# Nanobody variants against a Clostridiaceae nucleotidyltransferase domain protein

The target is a polymerase beta nucleotidyltransferase domain-containing protein from Clostridiaceae, possibly just one domain of it: MKDKIKNILNVHGIDVCFLFGSYGTSRFNEDSDIDIAILGDIDFLDTLPLLEKLEDELKREVDLIKADEVYPIIQLAIAHRCDIVFCKDNKKLQSFLLKSKKWYEEEYRFWKKCYAAEY

The starting nanobody is: QVQLVETGGGLVQPGGSLRLSCTASGFTFSYYKMHWVRQAPGKGLEWLSSISYRGLFTSYADSVKGRFTISRDNAKNTLYLQMNSLQPDDTAVYFCARGAGYSGRFAMDYWGQGTQVTVSS

In silico complex, binder last:
């Protein structure tokens, strides 16, 4: 599966590709969607032919997202999983992982403060 | 200007059927995943069904699976929901919603005004 994804998505404007969601977990099955996150400058309209090809090759619905354009909790899920299909720009990858780690640490400290008075 | 307009709601007896339509304008309909969502009186929003941008993949909430069928006609910029075996607890305002670009499953960015479905004897 990863090789098919790489062969389709390794194009100009896509620099990093992740798998996330249920893939590679015990809950993944024949009916599971494939959740793919990318980093790069590719425009939304240019991803539509790639998404079509992915769904045709994988025979499953594919959810293709820009990793840095979703809600922070989803960005954390991607960064925590860190299941890389390919990486052509390690600086973009490390910047994304670092930003997600800093957001997690700030949210955890804030959450911890809110509940620390109970202990 | 993105617009979604739902039609086809009304009053129906238990066990009856309705077909809802959602007409889209102001964007390229065939580029977007689409959803049906409902809100019963005094309740929160309940997701019902989704359909991929080409119509090849559909999904349903357990509460409507087997009774409701989502479809789309990209040539007519129209989304449909065929509702069969309607029961009183299907009474709600029904909305269509557009999936938000890359975040299609994770967000809905535009909604219609809704159409009322009432199931009562």
């Amino acid at each position: 599966m990863k090789d098919k994804i790489k062969n389709i998505l390794n194009v100009h404007g896509i620099d990093v590709c992740f798998l996330f969601g249920s893939y590679g977990t015990s809950r993944f099955n024949e009916d599971s969607d494939i959740d793919i996150a990318i980093l790069g400058d590719i425009d939304f309209l240019d991803t539509l032919p790639l998404l079509e090809k992915l769904e045709d090759e994988l025979k499953r619905e594919v959810d293709l997202i820009k990793a840095d354009e979703v809600y922070p909790i989803i960005q954390l899920a991607i960064a925590h999983r860190c299941d890389i299909v390919f990486c052509k720009d390690n600086k973009k990858l490390q910047s994304f992982l670092l930003k997600s780690k800093k957001w997690y640490e700030e949210e955890y400290r804030f959450w911890k403060k809110c509940y620390a008075a109970e202990y | 200007q993105v617009q979604l307009v739902e039609t086809g709601g009304g009053l129906v007896q238990p066990g009856g059927s309705l077909r809802l339509s959602c007409t889209a304008s102001g964007f390229t309909f065939s580029y977007y995943k689409m959803h049906w969502v409902r809100q019963a009186p005094g309740k929160g929003l309940e997701w019902l069904s989704s359909i991929s941008y080409r119509g090849l993949f559909t999904s349903y909430a357990d509460s409507v699976k087997g009774r409701f069928t989502i479809s789309r006609d990209n040539a007519k910029n129209t989304l449909y929901l065929q509702m069969n075996s309607l029961q009183p607890d299907d009474t709600a305002v029904y909305f269509c919603a557009r999936g938000a670009g890359y975040s299609g499953r994770f967000a809905m960015d535009y909604w219609g005004q809704g159409t009322q479905v009432t199931v009562s004897s």

The site on the target spans helices, strands and loops. The helical part offers a hydrophobic group, F44, L45, L48 and L51, followed by the acids E52, E55 and D56. A loop carrying E61 leads into a strand running from D63 to K66, and D33 and D35 add further negative charge.

Every complex here is a model, and every binding outcome is predicted from those models rather than measured. Mutations always refer to the nanobody.

## 1. F106Y

F106Y, in CDR3, leaves predicted affinity essentially unchanged. The mutation adds a hydroxyl to an aromatic ring, but the nanobody cannot be placed reliably on the target with or without it, so there are no contacts to interpret. The starting design remains the incumbent.

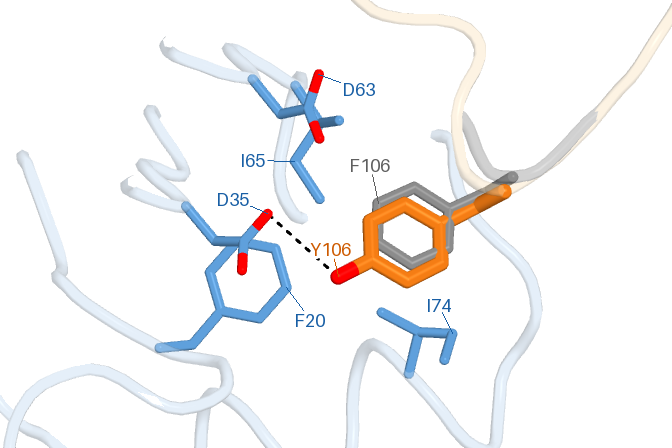
F106Y, with the old side chain in gray, the new one in orange, and target residues F20, D35, D63, I65 and I74 in blue. Each close-up shows one of several predicted models, with close polar atoms joined by dashes; the description keeps to bonds found in a majority of the models.

## 2. G101P

With G101P, also in CDR3, predicted affinity rises. The nanobody now takes up a well-defined position, with P101 resting against target F44. Glycine allows many backbone conformations and proline very few, so the mutation probably steadies the loop while giving the phenyl ring a small nonpolar partner. This variant becomes the incumbent.

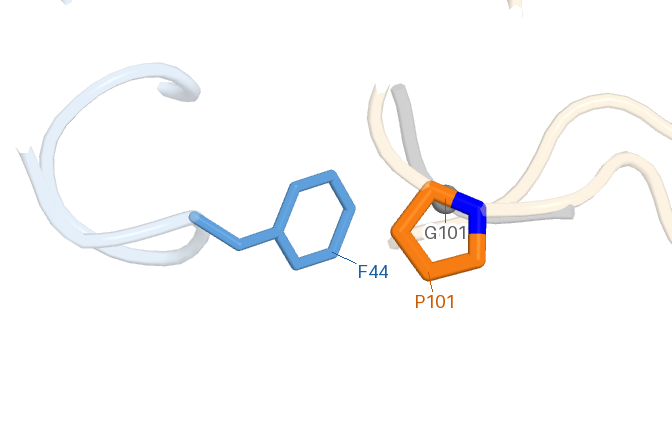
G101P beside target F44.

## 3. G104T

Predicted affinity falls when a second CDR3 glycine is replaced, in G104T. The glycine only grazes target D63, L64 and I65, and threonine keeps just a glancing contact with I65. Elsewhere, binder Y53 gains packing against target E55. The branched side chain adds little itself and may restrict a backbone that needs glycine's freedom.

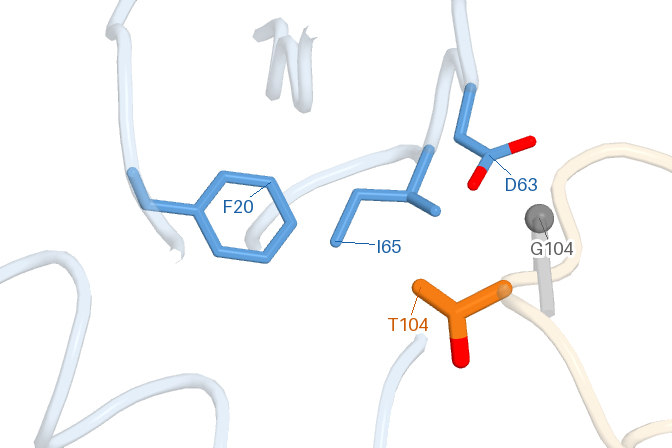
G104T with target F20, D63 and I65.

## 4. K33H

The CDR1 mutation K33H makes predicted affinity fall sharply. In the incumbent, binder K33 forms salt bridges with target E61 and D63, whereas with histidine the binding mode becomes uncertain. Histidine is shorter and mostly neutral, so it likely lacks both the reach and the charge to engage these acids.

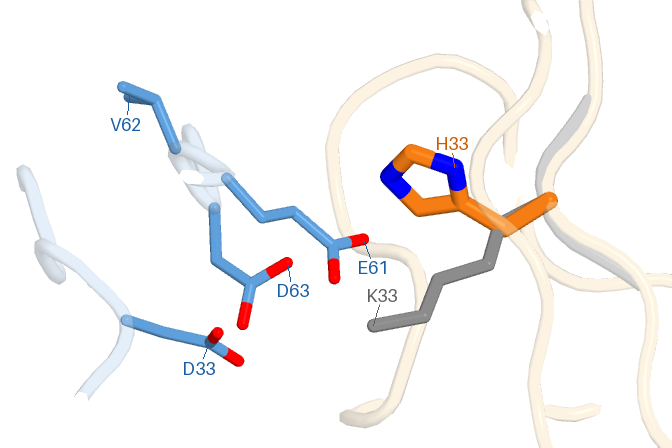
The K33H variant laid onto the earlier design's pose, with target D33, E61, V62 and D63.

## 5. Y102L

Back in CDR3, Y102L brings a rise in predicted affinity. Tyrosine hydrogen-bonds to the backbone of target I42, D43 and F44 and packs against F44, T47 and K66. Leucine gives up those side-chain hydrogen bonds but keeps the packing, adds target L64, and preserves a main-chain hydrogen bond with K66.

A snug aliphatic fit seems to be worth more here than polar contacts, which must repay the cost of shedding water. Y102L is carried forward with G101P.

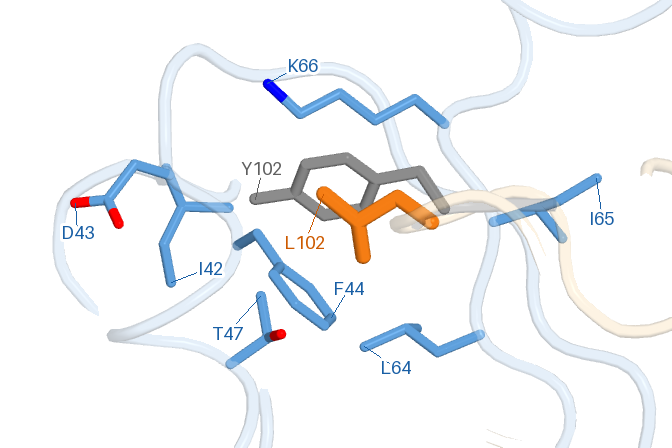
Y102L among target I42, D43, F44, T47, L64, I65 and K66.

## 6. L102G

Removing that side chain with L102G causes a steep fall in predicted affinity. The main-chain hydrogen bond to target K66 survives, but the packing against F44, T47, L64 and K66 is gone. This suggests that much of the position's value comes from filling the space between the target's helix and strand.

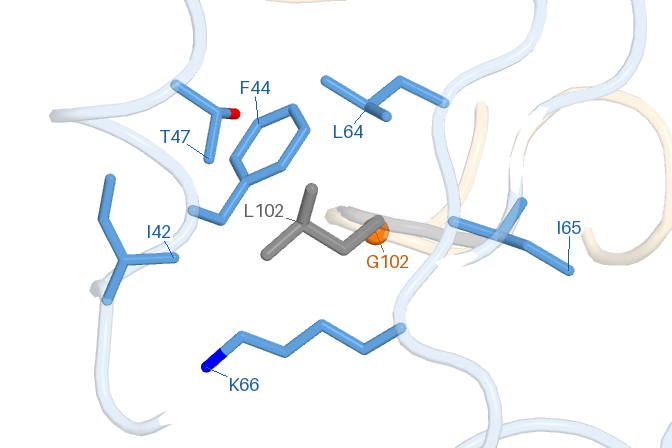
L102G with target I42, F44, T47, L64, I65 and K66.

## 7. L56V

L56V shortens a CDR2 side chain, and predicted affinity falls. Leucine merely brushes target E55, while valine makes no persistent contact. Binder S52 also loses its packing against target E61, so the cost may come from a shift in the surrounding loop more than from the faint direct contact.

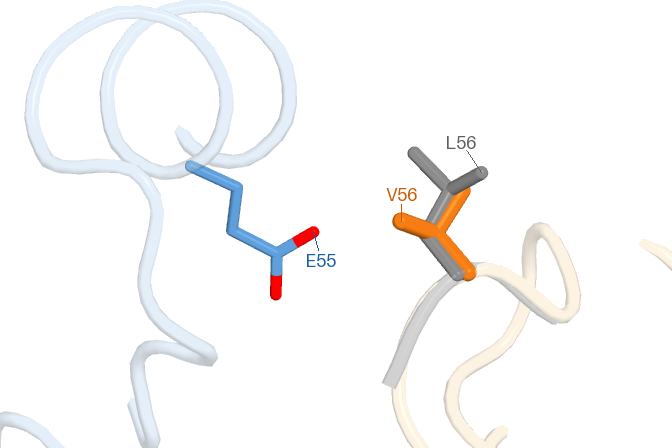
L56V and target E55.

## 8. R54Y

Predicted affinity falls a long way with R54Y in CDR2. The arginine lies against target E52 and forms salt bridges with E52, E55 and D56. With tyrosine, the model no longer settles on a dependable complex. A neutral ring is presumably a poor substitute for a flexible, positively charged group among these carboxylates.

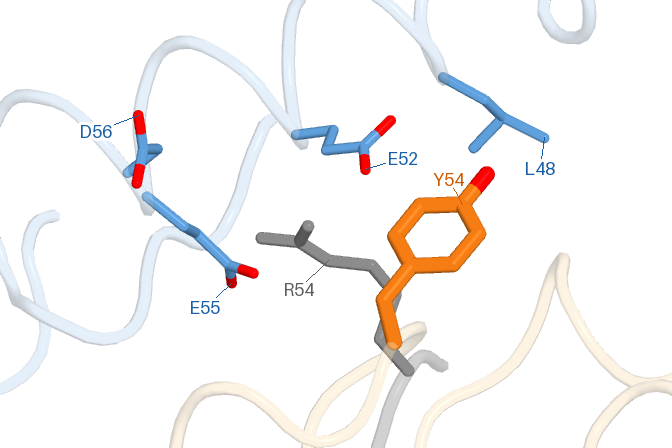
R54Y with target L48, E52, E55 and D56.

## 9. R105K

R105K exchanges one positive residue for another in CDR3, and predicted affinity rises. Arginine pairs with target D35 and D63. Lysine pairs with target D33 and D35 instead, and engages D63 through packing and a backbone hydrogen bond.

Meanwhile binder K33 loses its salt bridge to target D63, and binder F106 comes away from target F20 and I74. The compact ammonium group may fit this acidic corner better, though the contacts alone do not show why the trade pays. R105K joins G101P and Y102L in the incumbent.

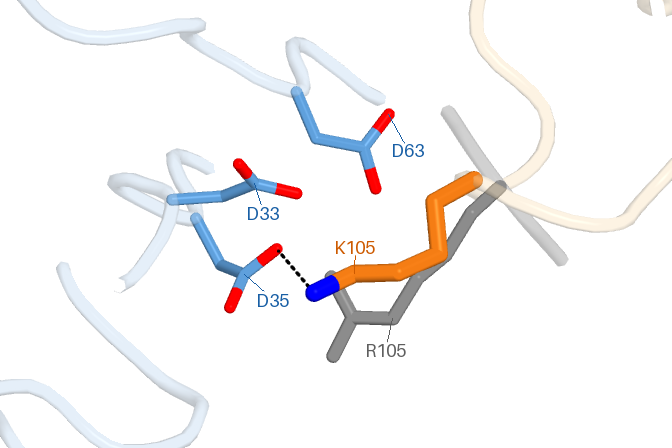
R105K with target D33, D35 and D63.

## 10. G104Y

Putting a large ring into CDR3 with G104Y makes predicted affinity fall. Where glycine skims target D63 and I65, tyrosine packs against target F20 and I74, but neighboring binder K105 loses its packing on D63. Since threonine also does worse here, the loop may need glycine's flexibility or small size more than it needs extra hydrophobic contact.

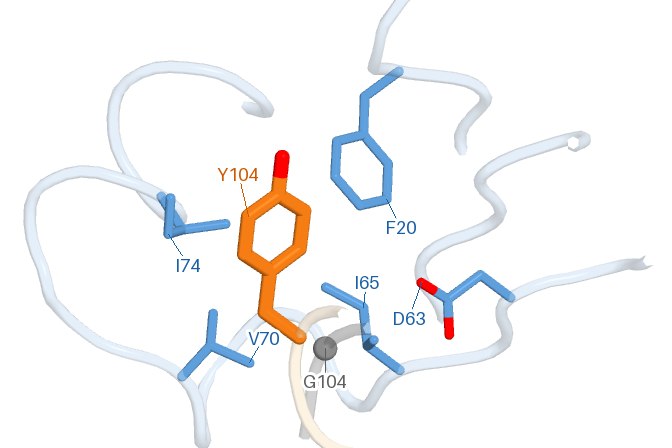
G104Y with target F20, D63, I65, V70 and I74.

## 11. Y53E

With Y53E in CDR2, predicted affinity falls. Tyrosine packs against target L51 and hydrogen-bonds to the backbone of L48 and E52. Glutamate loses these contacts and sets a negative charge near target E55, which probably repels it. Next door, binder R54 loses its hydrogen bond and salt bridge to target E52. A new hydrogen bond from binder K33 to the backbone of target V62 evidently does not compensate.

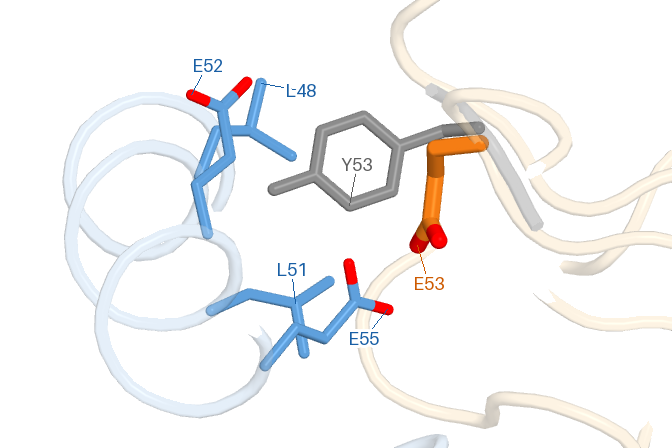
Y53E with target L48, L51, E52 and E55.

## 12. L102V

L102V trims the CDR3 leucine by one carbon, and predicted affinity falls heavily. In the current incumbent, leucine contacts target F44, L64, I65 and K66. Valine misses L64 and loses the main-chain hydrogen bond to K66. Binder S52, Y53 and R54 each shed a contact too, although K33 and K105 gain salt bridges to target D63 and binder F106 meets target F20.

Shorter and branched closer to the backbone, valine seems unable to fill the space without changing how the nanobody sits.

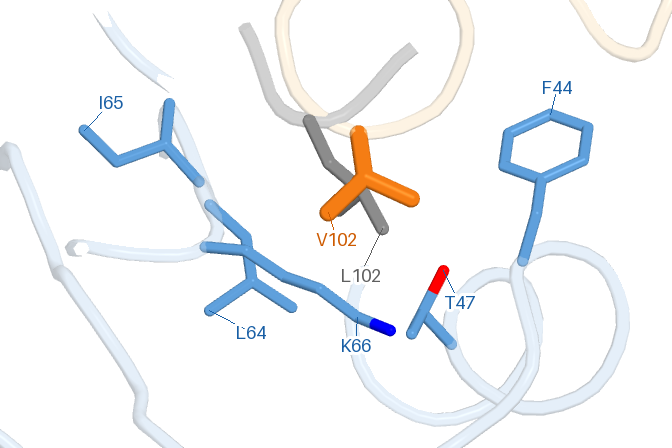
L102V among target F44, T47, L64, I65 and K66.

## 13. R54N

A fall in predicted affinity follows R54N in CDR2. Arginine's salt bridges to target E52, E55 and D56 give way to a marginal contact with E55. Binder Y53 also loses its hydrogen bonds to the target helix, and binder S52 its packing on target E61. Together with R54Y, this points to a need for positive charge on a long side chain.

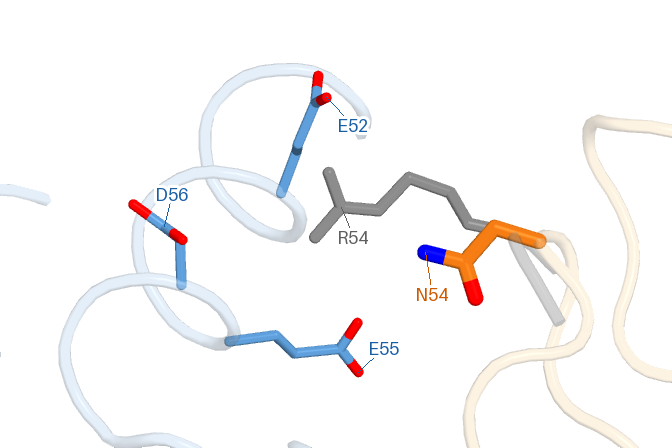
R54N with target E52, E55 and D56.

## 14. Y32L

In CDR1, Y32L makes predicted affinity fall. Both residues pack against target F44, so the contacts offer no clear explanation. One possibility is that a flat aromatic ring meets the phenylalanine more favorably than leucine can.

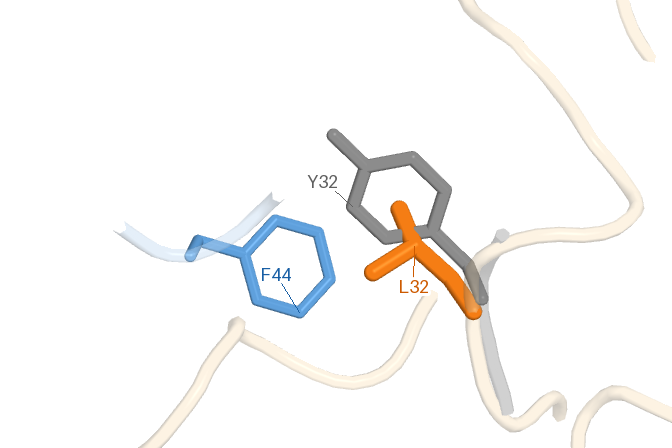
Y32L beside target F44.

## 15. P101L

Predicted affinity falls steeply with P101L in CDR3. Leucine still reaches target F44, but binder Y32 no longer does, and the hydrogen bonds from binder Y53 to target L48 and from binder K105 to target D63 disappear. Binder K33 regains its bridge to D63, and binder F106 picks up target I65 and I74.

Proline outperforms both glycine and leucine, which suggests that its shape and backbone restraint matter beyond simple hydrophobicity.

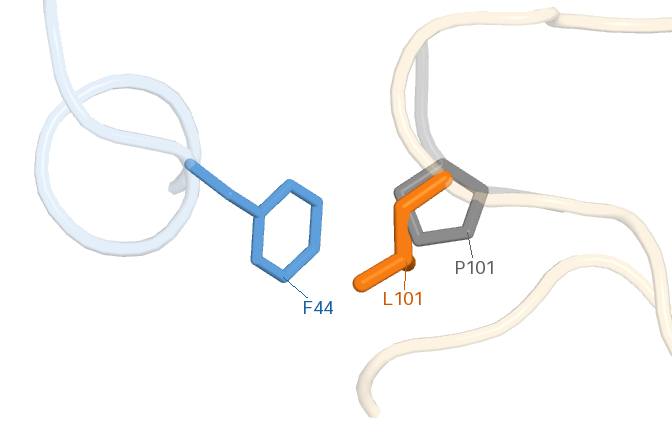
P101L beside target F44.

## 16. Y32I

Y32I, in CDR1, produces a large fall in predicted affinity. Isoleucine keeps the contact with target F44, while binder R54 loses its hydrogen bond to the backbone of target E52. That hardly accounts for the size of the effect. As with leucine, the missing ring may matter, and branching next to the backbone could add a further penalty.

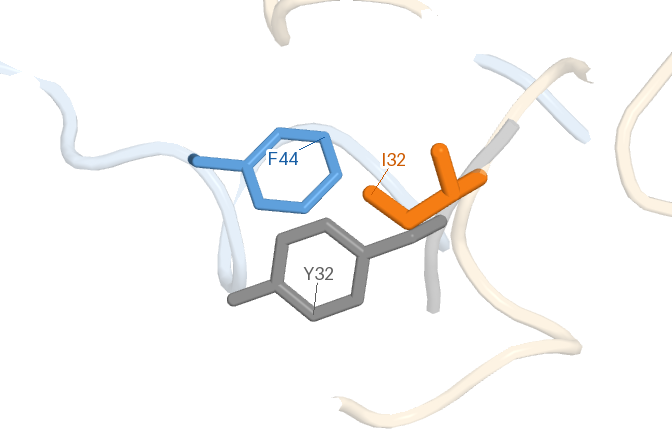
Y32I beside target F44.

## What the target wants from a binder

The best design combines G101P, Y102L and R105K. Its predicted affinity is far above that of the start, and its interface is modeled with confidence.

Its sequence is: QVQLVETGGGLVQPGGSLRLSCTASGFTFSYYKMHWVRQAPGKGLEWLSSISYRGLFTSYADSVKGRFTISRDNAKNTLYLQMNSLQPDDTAVYFCARGAPLSGKFAMDYWGQGTQVTVSS

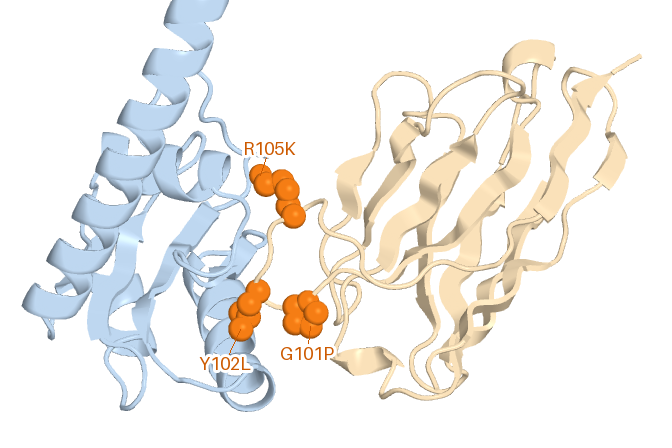
The whole final complex, with the target in pale blue, the binder in pale orange, and side chains that differ from the start as orange spheres.

Around target F44, the predictions favor closely fitted hydrophobic contacts from the binder: tyrosine at 32, proline at 101 and leucine at 102. That leucine spans target F44 and L64 while its backbone pairs with K66. Binder Y31 extends the patch over target F44, L45 and L48, though no variant tests it.

Against the acids, the predictions favor long, positively charged side chains. Binder K33 meets target E61, binder R54 meets target E52, E55 and D56, and binder K105, preferred over arginine, meets target D33 and D35. In CDR2, Y53 supplies packing and hydrogen bonds to the target helix. Binder S52 and F57, both untested, rest on target E61, with F57 also covering E55, K59 and R60.

The models argue against neutral replacements at binder positions 33 and 54, an acid at 53, aliphatic residues at 32, leucine at 101, and shortening either L102 or L56. They also favor leaving G104 alone, even when a larger side chain offers new contacts.